Nanobody Variants Against the Ribonuclease P Protein Component

The target was the ribonuclease P protein component from Eubacteriales; the sequence used may be one domain of it.

Target sequence: MKFRAIRENHLYQKAYAKGKRAVMPSVAVYLLPDYAAKRLAKAHPAKQTVNRIGLTVSKKLGGAVVRSRTRRILREGLRTLMKERPMKTGFLIVIAARAAALPKKSTEIRRELEVAFEKLGMFK

Starting nanobody sequence: QVQLQESGGGLVAAGGSLRLSCAASGNTFRIDDMGWYRQAPGKERELVASISSSGKTDYADSVKGRFTISRDNAKNTVYLAMASLKPEDTAVYYCAAFVLFGPRGGYNYDIEIEYWGQGTQVTVSS

The two are predicted to dock like this:
Amino acid sequence: MKFRAIRENHLYQKAYAKGKRAVMPSVAVYLLPDYAAKRLAKAHPAKQTVNRIGLTVSKKLGGAVVRSRTRRILREGLRTLMKERPMKTGFLIVIAARAAALPKKSTEIRRELEVAFEKLGMFK
Amino acid sequence: QVQLQESGGGLVAAGGSLRLSCAASGNTFRIDDMGWYRQAPGKERELVASISSSGKTDYADSVKGRFTISRDNAKNTVYLAMASLKPEDTAVYYCAAFVLFGPRGGYNYDIEIEYWGQGTQVTVSS
């Protein structure tokens, strides 16, 4: 499954403010329909829609080494989950690490993401 | 939007030195951390060194004492001085810049937007 990074601050802020939320022990997941992607899909039905993903790790959680590892385990947990379970497309998805994520492995993060996405109705 | 351009990679003998540079352009006023990452074939991309806008540094254990990160804020440029190079340092080296926005209203999470260069090859021959 193909996806792109969220590259604009206002999209993160919209997801936080207006998105559906699932809070797990190690991650919080925010989900918002991607209006631009849905417009493109209607105009060009043959083009593949994708999700846009934002991964955030607060500076309060640690220095650059800690945050880099934490982003990696979030990314890997998401990647492996999406490989195994098809997901709906056309959404902005923000995944924020919580302090409990720091000692975790990507397999533990994947399990939490699976529960979160089930609650959010994101599996096909 | 931030664009990053790496330079300074190449082939060097073991025990040698290289200096990488990375210039940031575009909307650079909100860049906080800049850093260097590397990815060897078959391995995951890993942090090498990071430096904040105030000059605070952080290094991977594998490069401490051999590599030095520095930054010229006026030029929005970050440098990596690599000394005592080993074949294990062979990788594509990527520059990264991070734009940080603080929490807003009742939200407890910082927003961090990451930008990446296209990478520069460093090859250390024995």

Every structure and every binding effect reported here was computed, and none was measured. Residues are numbered sequentially along each chain as shown.

1. The first variant carried two swaps, aspartate 32 to leucine in CDR1 and phenylalanine 98 to tryptophan in CDR3. In the starting nanobody, Asp32 formed a salt bridge with the target's Lys59, and Phe98 lay against the target's Arg71. When both swaps were introduced into the best design so far, binding to the target was predicted to be weakened, so the starting design was kept. The variant's pose was too uncertain for its new contacts to be read. One likely factor is charge, since leucine cannot pair with a lysine, but the two swaps were not separated.

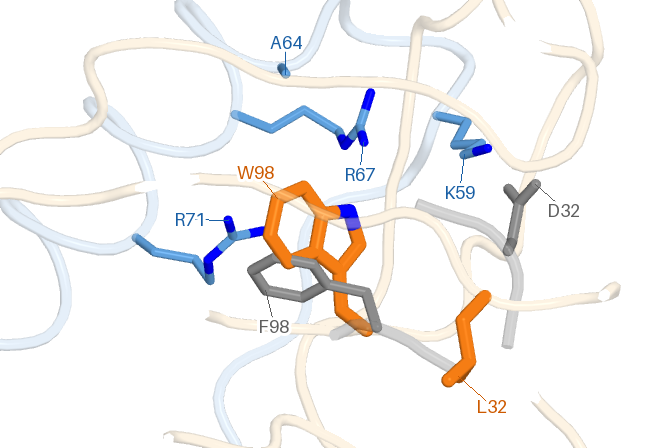
Aspartate 32 to leucine and phenylalanine 98 to tryptophan, with the variant laid onto the earlier design's pose; old side chains are gray, new ones orange, and the target's Lys59, Ala64, Arg67 and Arg71 blue. Only one of the repeated predictions is pictured each time, with dashes for its possible hydrogen bonds; the text counts only contacts that most of the models share.

2. The next variant combined serine 50 to asparagine in CDR2 with isoleucine 111 to alanine in CDR3. Ser50 had made only slight contact with the target's Ala64, while Ile111 had rested on Tyr12 and Tyr16 of a target helix. In binding, the predicted advantage went to the variant over the best design so far, and both swaps were carried forward. In the new model Asn50 made firm contact with Ala64, and Ala111 sat against the target's Thr56 instead of the two tyrosines. Nearby, the binder's Asp58 kept its hydrogen bond to the backbone of Ala64 but lost its contacts with Val65, and the binder's Tyr107 lost a hydrogen bond to the backbone of Tyr16. The larger asparagine side chain may have helped by reaching Ala64, though the gain belongs to the pair and cannot be assigned to either swap.

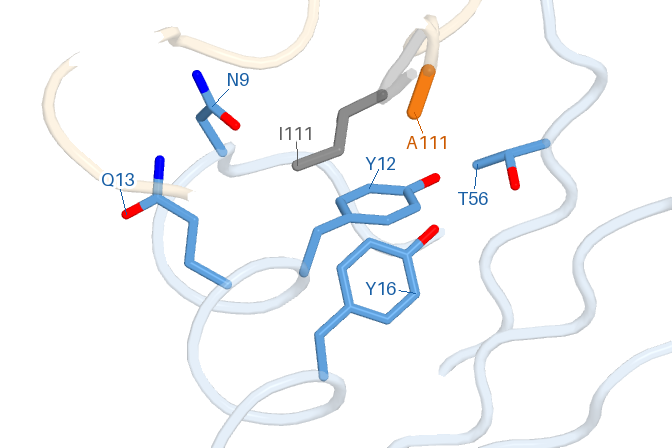
Isoleucine 111 to alanine, shown with the target's Asn9, Tyr12, Gln13, Tyr16 and Thr56.

3. Two CDR3 positions changed together here, aspartate 110 to threonine and isoleucine 113 to leucine. Asp110 had only grazed the target's Val57, Ser58 and Lys59, whereas Ile113 had been in firm contact with Glu8, Asn9 and Tyr12. As a variant of the best design so far, this was predicted to be a far weaker binder of the target, and neither swap was kept. No dependable pose was obtained, so the replacement contacts are unknown. Threonine removes a negative charge that lay near Lys59, which may have contributed; the part played by leucine cannot be told apart from it.

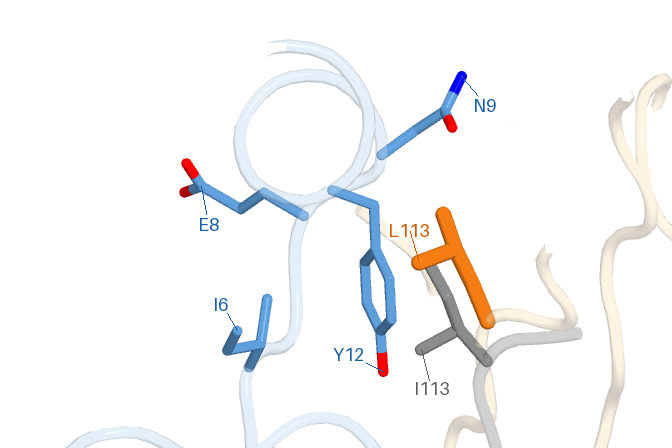
Isoleucine 113 to leucine, shown with the target's Ile6, Glu8, Asn9 and Tyr12.

4. This variant joined leucine 100 to phenylalanine with tyrosine 115 to leucine, both in CDR3. Leu100 had touched the target's Asn9 and Lys59 only lightly, and the side chain of Tyr115 had hydrogen-bonded to the backbone of Arg7. Under the two swaps, the predicted affinity of the binder moved sharply downward, and the best design so far stayed in place. The model did not settle on a pose that could be trusted. Leucine's side chain cannot form the hydrogen bond that Tyr115 made, which is a plausible cause, although the swap at position 100 may also have mattered.

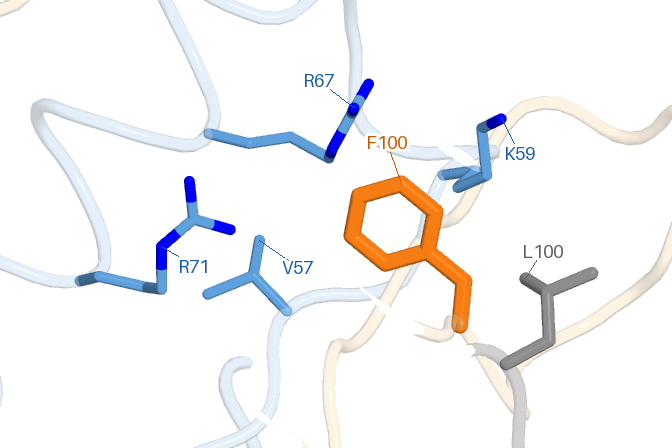
Leucine 100 to phenylalanine, with the variant laid onto the earlier design's pose and the target's Val57, Lys59, Arg67 and Arg71 drawn.

5. The swaps were glutamate 112 to aspartate and glutamate 114 to tyrosine, again in CDR3. Both glutamates had formed salt bridges with arginines on the target, Glu112 with Arg67 and Arg71, and Glu114 with Arg75. In the double variant, recognition of the target was predicted to be far poorer, and both glutamates were retained. The new side chains could not be placed with confidence. Tyrosine has no negative charge to offer Arg75, which probably hurt, while aspartate keeps the charge on a shorter side chain; the two effects remain unseparated.

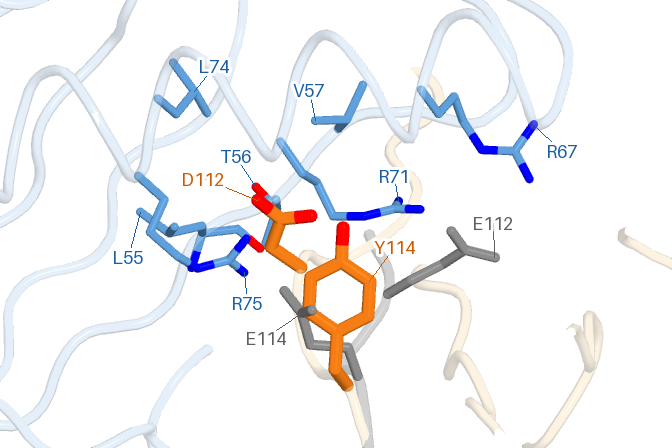
Glutamate 112 to aspartate and glutamate 114 to tyrosine, with the variant laid onto the earlier design's pose and the target's Leu55, Thr56, Val57, Arg67, Arg71, Leu74 and Arg75 drawn.

6. A single swap was made at a CDR3 position already seen, isoleucine 113 to proline. Ile113 had filled a spot against the target's Glu8, Asn9 and Tyr12. When the swap was introduced into the best design so far, binding to the target was predicted to be greatly weakened, and isoleucine stayed. The contacts of Pro113 could not be resolved. With nothing else altered, the predicted loss can be attributed to this position. Proline has a smaller hydrophobic side chain than isoleucine, which may have left the spot less well filled.

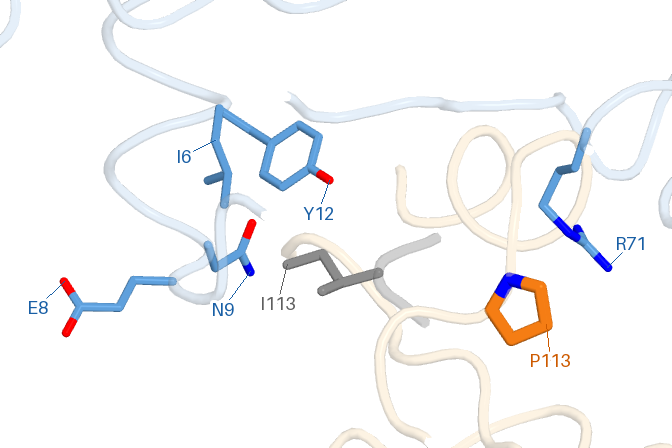
Isoleucine 113 to proline, with the variant laid onto the earlier design's pose and the target's Ile6, Glu8, Asn9, Tyr12 and Arg71 drawn.

7. Here the acids traded lengths: aspartate 33 to glutamate in CDR1 and glutamate 114 to aspartate in CDR3. Asp33 had formed salt bridges with the target's Lys59 and Arg67, and Glu114 with Arg75. In binding, the predicted advantage went strongly to the best design so far, which was left unchanged. The variant's pose was not reliable enough to show whether any salt bridge survived. Since both swaps conserved charge, side-chain length is the likelier issue, at one position or both.

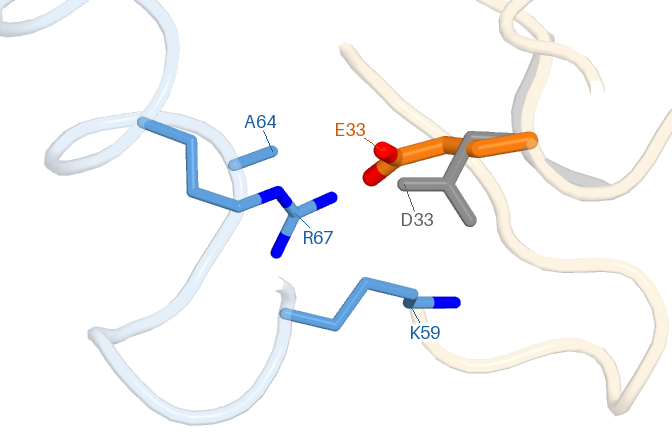
Aspartate 33 to glutamate, with the variant laid onto the earlier design's pose and the target's Lys59, Ala64 and Arg67 drawn.

8. Aspartate 58 to leucine in CDR2 was paired with glycine 106 to tyrosine in CDR3. Asp58 had lain against the target's Ala64 and hydrogen-bonded to its backbone; Gly106 had made no lasting contact with the target. As a variant of the best design so far, this pair was predicted to be a much weaker binder of the target, and it was set aside. The new contacts were left undefined. Leucine's side chain cannot replace the hydrogen bond to Ala64, a reasonable explanation as far as it goes, but the bulky tyrosine at 106 could have contributed.

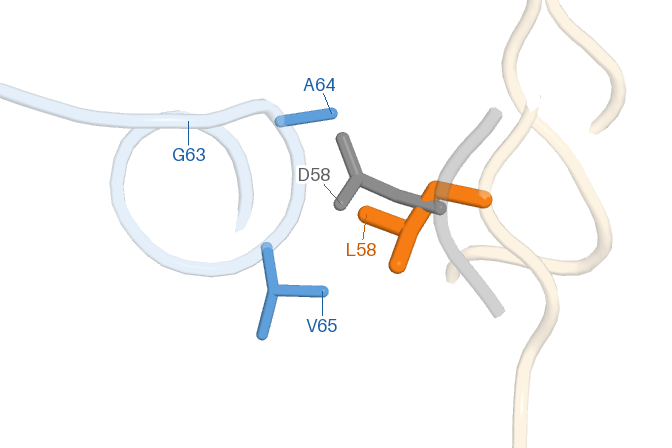
Aspartate 58 to leucine, shown with the target's Gly63, Ala64 and Val65.

9. Aspartate 33 to valine was tested with glycine 106 to glutamine. As before, Asp33 bridged to the target's Lys59 and Arg67, and Gly106 had no steady partner. Under these swaps, the predicted affinity of the binder moved far downward, and the earlier residues were kept. The model again gave no pose worth interpreting. Valine carries no charge and so cannot pair with either basic residue, which may explain much of the loss, with glutamine's share unknown.

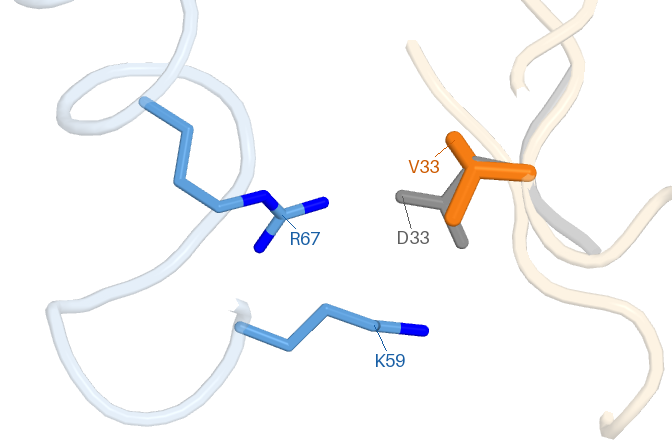
Aspartate 33 to valine, with the variant laid onto the earlier design's pose and the target's Lys59 and Arg67 drawn.

10. Tyrosine was placed at two positions, by aspartate 32 to tyrosine in CDR1 and phenylalanine 98 to tyrosine in CDR3. Asp32 had its salt bridge with the target's Lys59, and Phe98 its contact with Arg71. In this variant, recognition of the target was predicted to be far poorer, so neither tyrosine was carried forward. Their positions at the interface were not modelled with confidence. The lost negative charge opposite Lys59 is one possible cause; at position 98 the aromatic ring was preserved, and its added hydroxyl group cannot be judged separately.

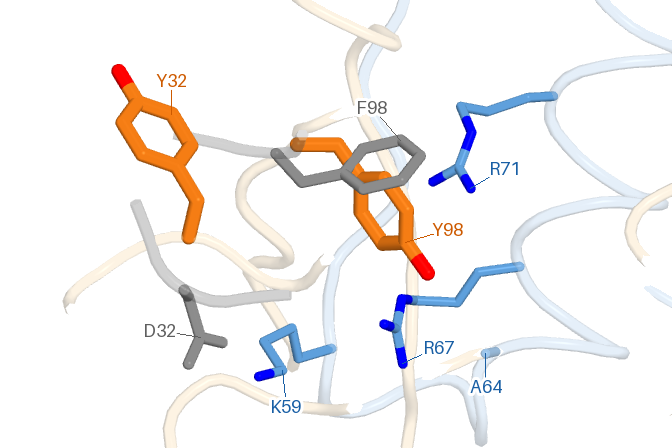
Aspartate 32 to tyrosine and phenylalanine 98 to tyrosine, with the variant laid onto the earlier design's pose and the target's Lys59, Ala64, Arg67 and Arg71 drawn.

11. The CDR3 swaps were phenylalanine 98 to alanine and glycine 106 to lysine. Phe98 had been in contact with the target's Arg71, and Gly106 with nothing in particular. When both were introduced into the best design so far, binding to the target was predicted to be weakened, and the design did not change. No contacts could be assigned to the new residues. Alanine offers Arg71 much less surface than phenylalanine and no aromatic ring, a likely handicap, though lysine also brought a positive charge to a binder facing many basic residues.

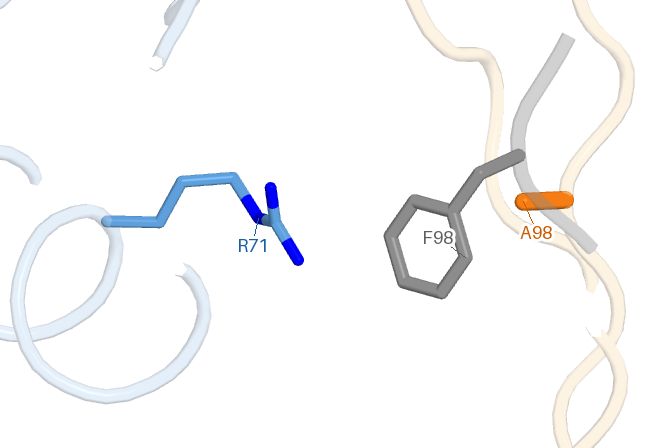
Phenylalanine 98 to alanine, shown with the target's Arg71.

12. Aspartate 58 to glutamate in CDR2 was combined with leucine 100 to tyrosine in CDR3. Asp58 had touched the target's Ala64 and hydrogen-bonded to its backbone, and Leu100 had only brushed Asn9 and Lys59. In binding, the predicted advantage went to the variant by a large margin, and both swaps were carried forward. Glu58 kept the hydrogen bond to the backbone of Ala64 and added contact with Gly63, while Tyr100 lay against Lys59 and hydrogen-bonded to Arg67. The whole pose shifted. The binder's Glu44 gained packing against Arg72, its Tyr109 settled on Tyr16, and the backbone of its Asp110 hydrogen-bonded to Tyr16. In exchange, Asp32 and Asp33 lost their salt bridges with Lys59, and Phe101 its contact with Tyr12. Tyrosine's mix of aromatic surface and polarity may suit this basic area, but the gain was shared by two swaps and a new pose.

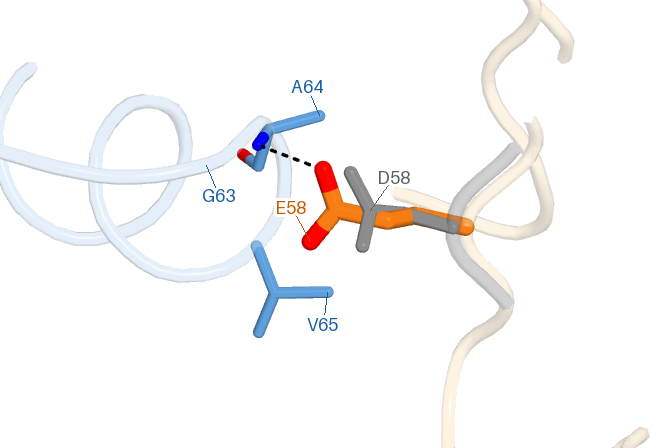
Aspartate 58 to glutamate, shown with the target's Gly63, Ala64 and Val65.

13. One CDR3 residue was altered, tyrosine 109 to phenylalanine. Tyr109 had been resting on the target's Tyr16. As a variant of the best design so far, this was predicted to be a far weaker binder of the target, and tyrosine was kept. Phe109 still met Tyr16 and also reached Tyr30 and Ala96, so the loss did not come from fewer contacts at this position. Elsewhere, the binder lost Leu47's contact with Ser68, the backbone hydrogen bond from Asp110 to Tyr16, and the hydrogen bond from Glu112 to the backbone of Val57. The missing hydroxyl group is the only chemical difference, so its polarity probably matters, even though no hydrogen bond to the target had been modelled for it.

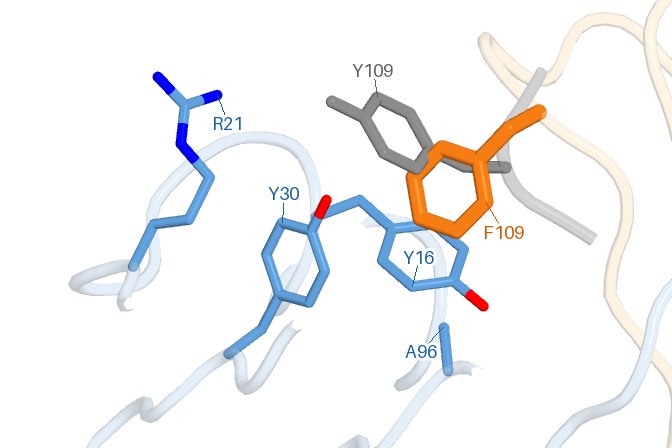
Tyrosine 109 to phenylalanine, shown with the target's Tyr16, Arg21, Tyr30 and Ala96.

14. Phenylalanine 29 to serine was a single swap in CDR1. Phe29 had no steady contact with the target. Under this swap, the predicted affinity of the binder moved upward, and serine was carried forward. Ser29 did not touch the target either, so the interface contacts do not explain the gain. Serine is smaller and more polar than phenylalanine, but how that would help is not visible in the model.

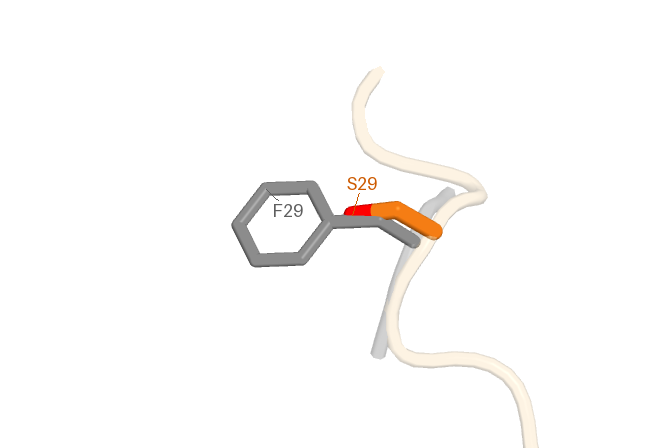
Phenylalanine 29 to serine, with no target residue close enough to be drawn.

15. Attention returned to CDR2 with glutamate 58 to asparagine. In the best design so far, Glu58 lay along the target's Gly63, Ala64 and Val65 and hydrogen-bonded to the backbone of the latter two. In the asparagine variant, recognition of the target was predicted to be far poorer, and glutamate stayed. Asn58 touched only Ala64 and made neither hydrogen bond, and the neighbouring Leu47 of the binder also lost Ala64. The shorter asparagine side chain probably could not cover the same stretch. As the only change, it accounts for the predicted loss.

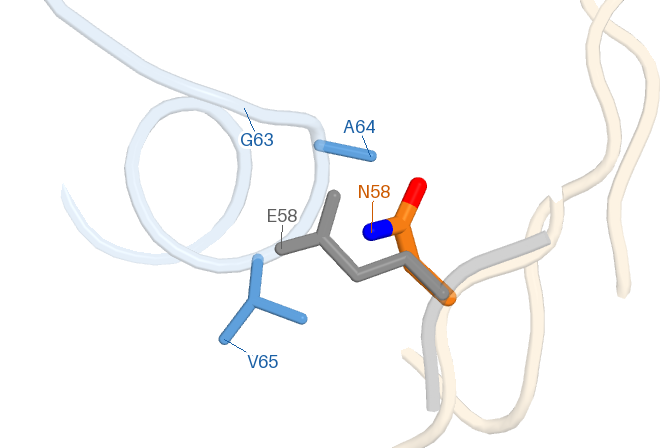
Glutamate 58 to asparagine, shown with the target's Gly63, Ala64 and Val65.

16. Tyrosine 109 to phenylalanine was tried again, now with Ser29 in place. In this model Tyr109 hydrogen-bonded to the target's Asn9 and lay against Asn9, Gln13 and Tyr16. When the swap was introduced into the best design so far, binding to the target was once more predicted to be greatly weakened, and tyrosine was retained. Phe109 touched only Tyr16. Without a hydroxyl group it cannot hydrogen-bond to Asn9, which fits the result.

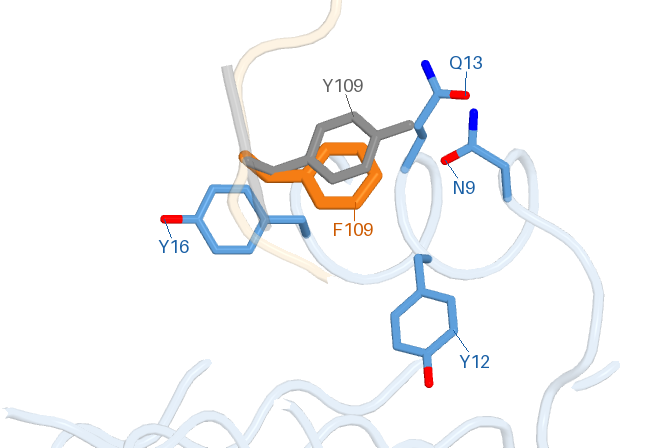
Tyrosine 109 to phenylalanine, shown with the target's Asn9, Tyr12, Gln13 and Tyr16.

17. Tyrosine 59 to tryptophan in CDR2 was joined to tyrosine 109 to glycine in CDR3. Tyr59 had made only marginal contact with the target's Val65, whereas Tyr109 had its hydrogen bond to Asn9 and its contacts with Asn9, Gln13 and Tyr16. In binding, the predicted advantage went heavily to the best design so far, and both tyrosines were kept. Trp59 was as marginal as its predecessor, Gly109 scarcely met Tyr16, and the binder's Tyr37 lost its hydrogen bond to Arg71. Glycine has no side chain with which to replace tyrosine's contacts, the probable main cause, although Trp59 was never tested alone.

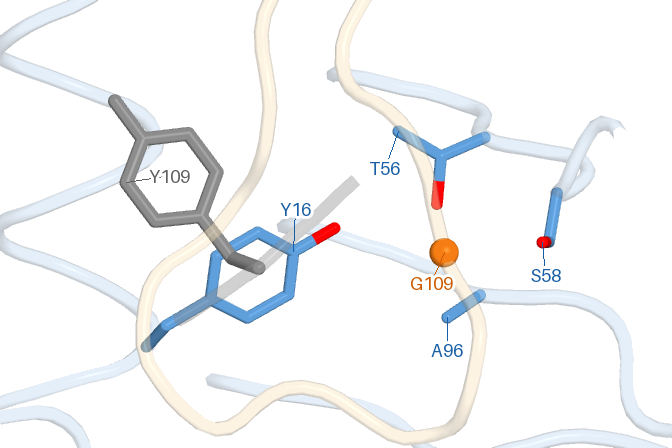
Tyrosine 109 to glycine, with the old binder laid onto the new pose and the target's Tyr16, Thr56, Ser58 and Ala96 drawn.

18. This variant changed glutamate 58 to valine in CDR2 and glutamate 112 to aspartate in CDR3. Glu58 had its contacts along Gly63, Ala64 and Val65, with hydrogen bonds to the backbone of the last two. Glu112 had a salt bridge with the target's Arg71, a side-chain hydrogen bond to the backbone of Val57, contact with Thr56, and a hydrogen bond from its own backbone to Tyr12. As a variant of the best design so far, the pair was predicted to be a far weaker binder of the target, and both glutamates remained. The pose was too doubtful to show what replaced these contacts. Valine's side chain cannot form hydrogen bonds, which likely cost the CDR2 contacts, while the effect of the shorter acid at 112 stays entangled with it.

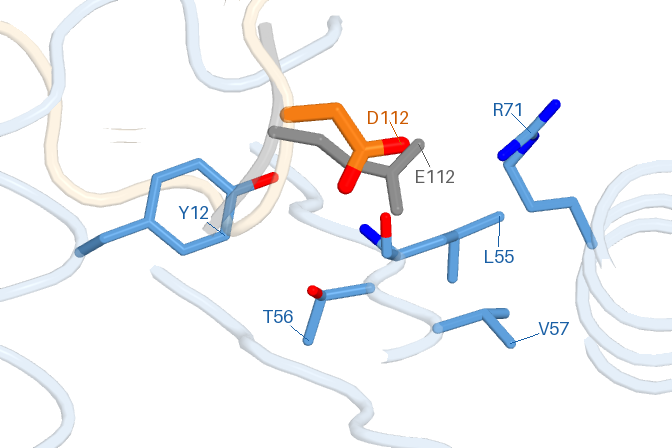
Glutamate 112 to aspartate, with the variant laid onto the earlier design's pose and the target's Tyr12, Leu55, Thr56, Val57 and Arg71 drawn.

The overall best design was the one reached with serine 29. It also carried Asn50, Glu58, Tyr100 and Ala111, and it was predicted to bind far better than the starting nanobody.

Final nanobody sequence: QVQLQESGGGLVAAGGSLRLSCAASGNTSRIDDMGWYRQAPGKERELVANISSSGKTEYADSVKGRFTISRDNAKNTVYLAMASLKPEDTAVYYCAAFVYFGPRGGYNYDAEIEYWGQGTQVTVSS

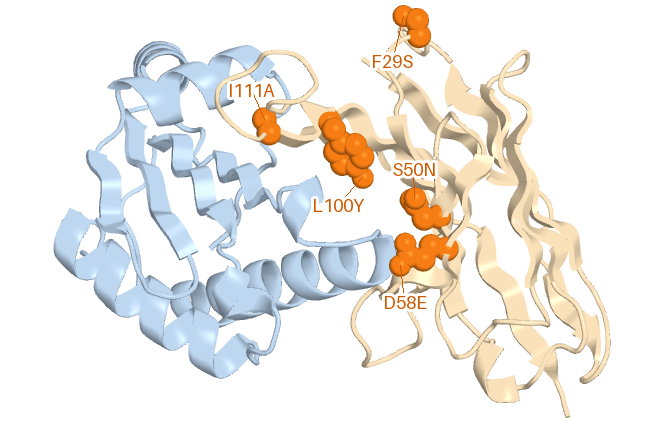
The whole final complex, with the target pale blue, the binder pale orange, and the side chains that differ from the start shown as orange spheres.

The predictions favor a binder that meets this target's basic helical surface with well-placed acids. In the final model Asp33 pairs with Arg67, Glu44 with Arg72, Glu112 with Arg71, and Glu114 with Arg71 and Arg75. Changes of length or charge at 33, 112 and 114 all coincided with large predicted losses, but always alongside another swap, so the need for each exact acid is probable, not proven. Asp32 is less clear: its replacements fared worse in pairs, yet the best design does without its salt bridge to Lys59.

The firmest lessons come from single swaps. Position 109 wants tyrosine, whose ring and hydroxyl group both appear useful beside Asn9 and Tyr16. Position 58 favors glutamate, long enough to hydrogen-bond along the backbone of Ala64 and Val65; asparagine fell well short. Position 113 favors isoleucine against Arg7, Glu8 and Tyr12, and proline should be avoided there. Serine at 29 is favored for reasons the contacts do not reveal.

Other preferences are tentative. Tyrosine at 100 suits Lys59 and Arg67, and the pair of Asn50 and Ala111 is favored together. Phenylalanine at 98 outlasted tryptophan, tyrosine and alanine, and glycine at 106 outlasted tyrosine, glutamine and lysine, though always in double variants. Overall, the predictions advise against removing acids that face the arginines, trimming side chains that reach the target's backbone, or replacing a tyrosine's hydroxyl group with purely hydrophobic surface.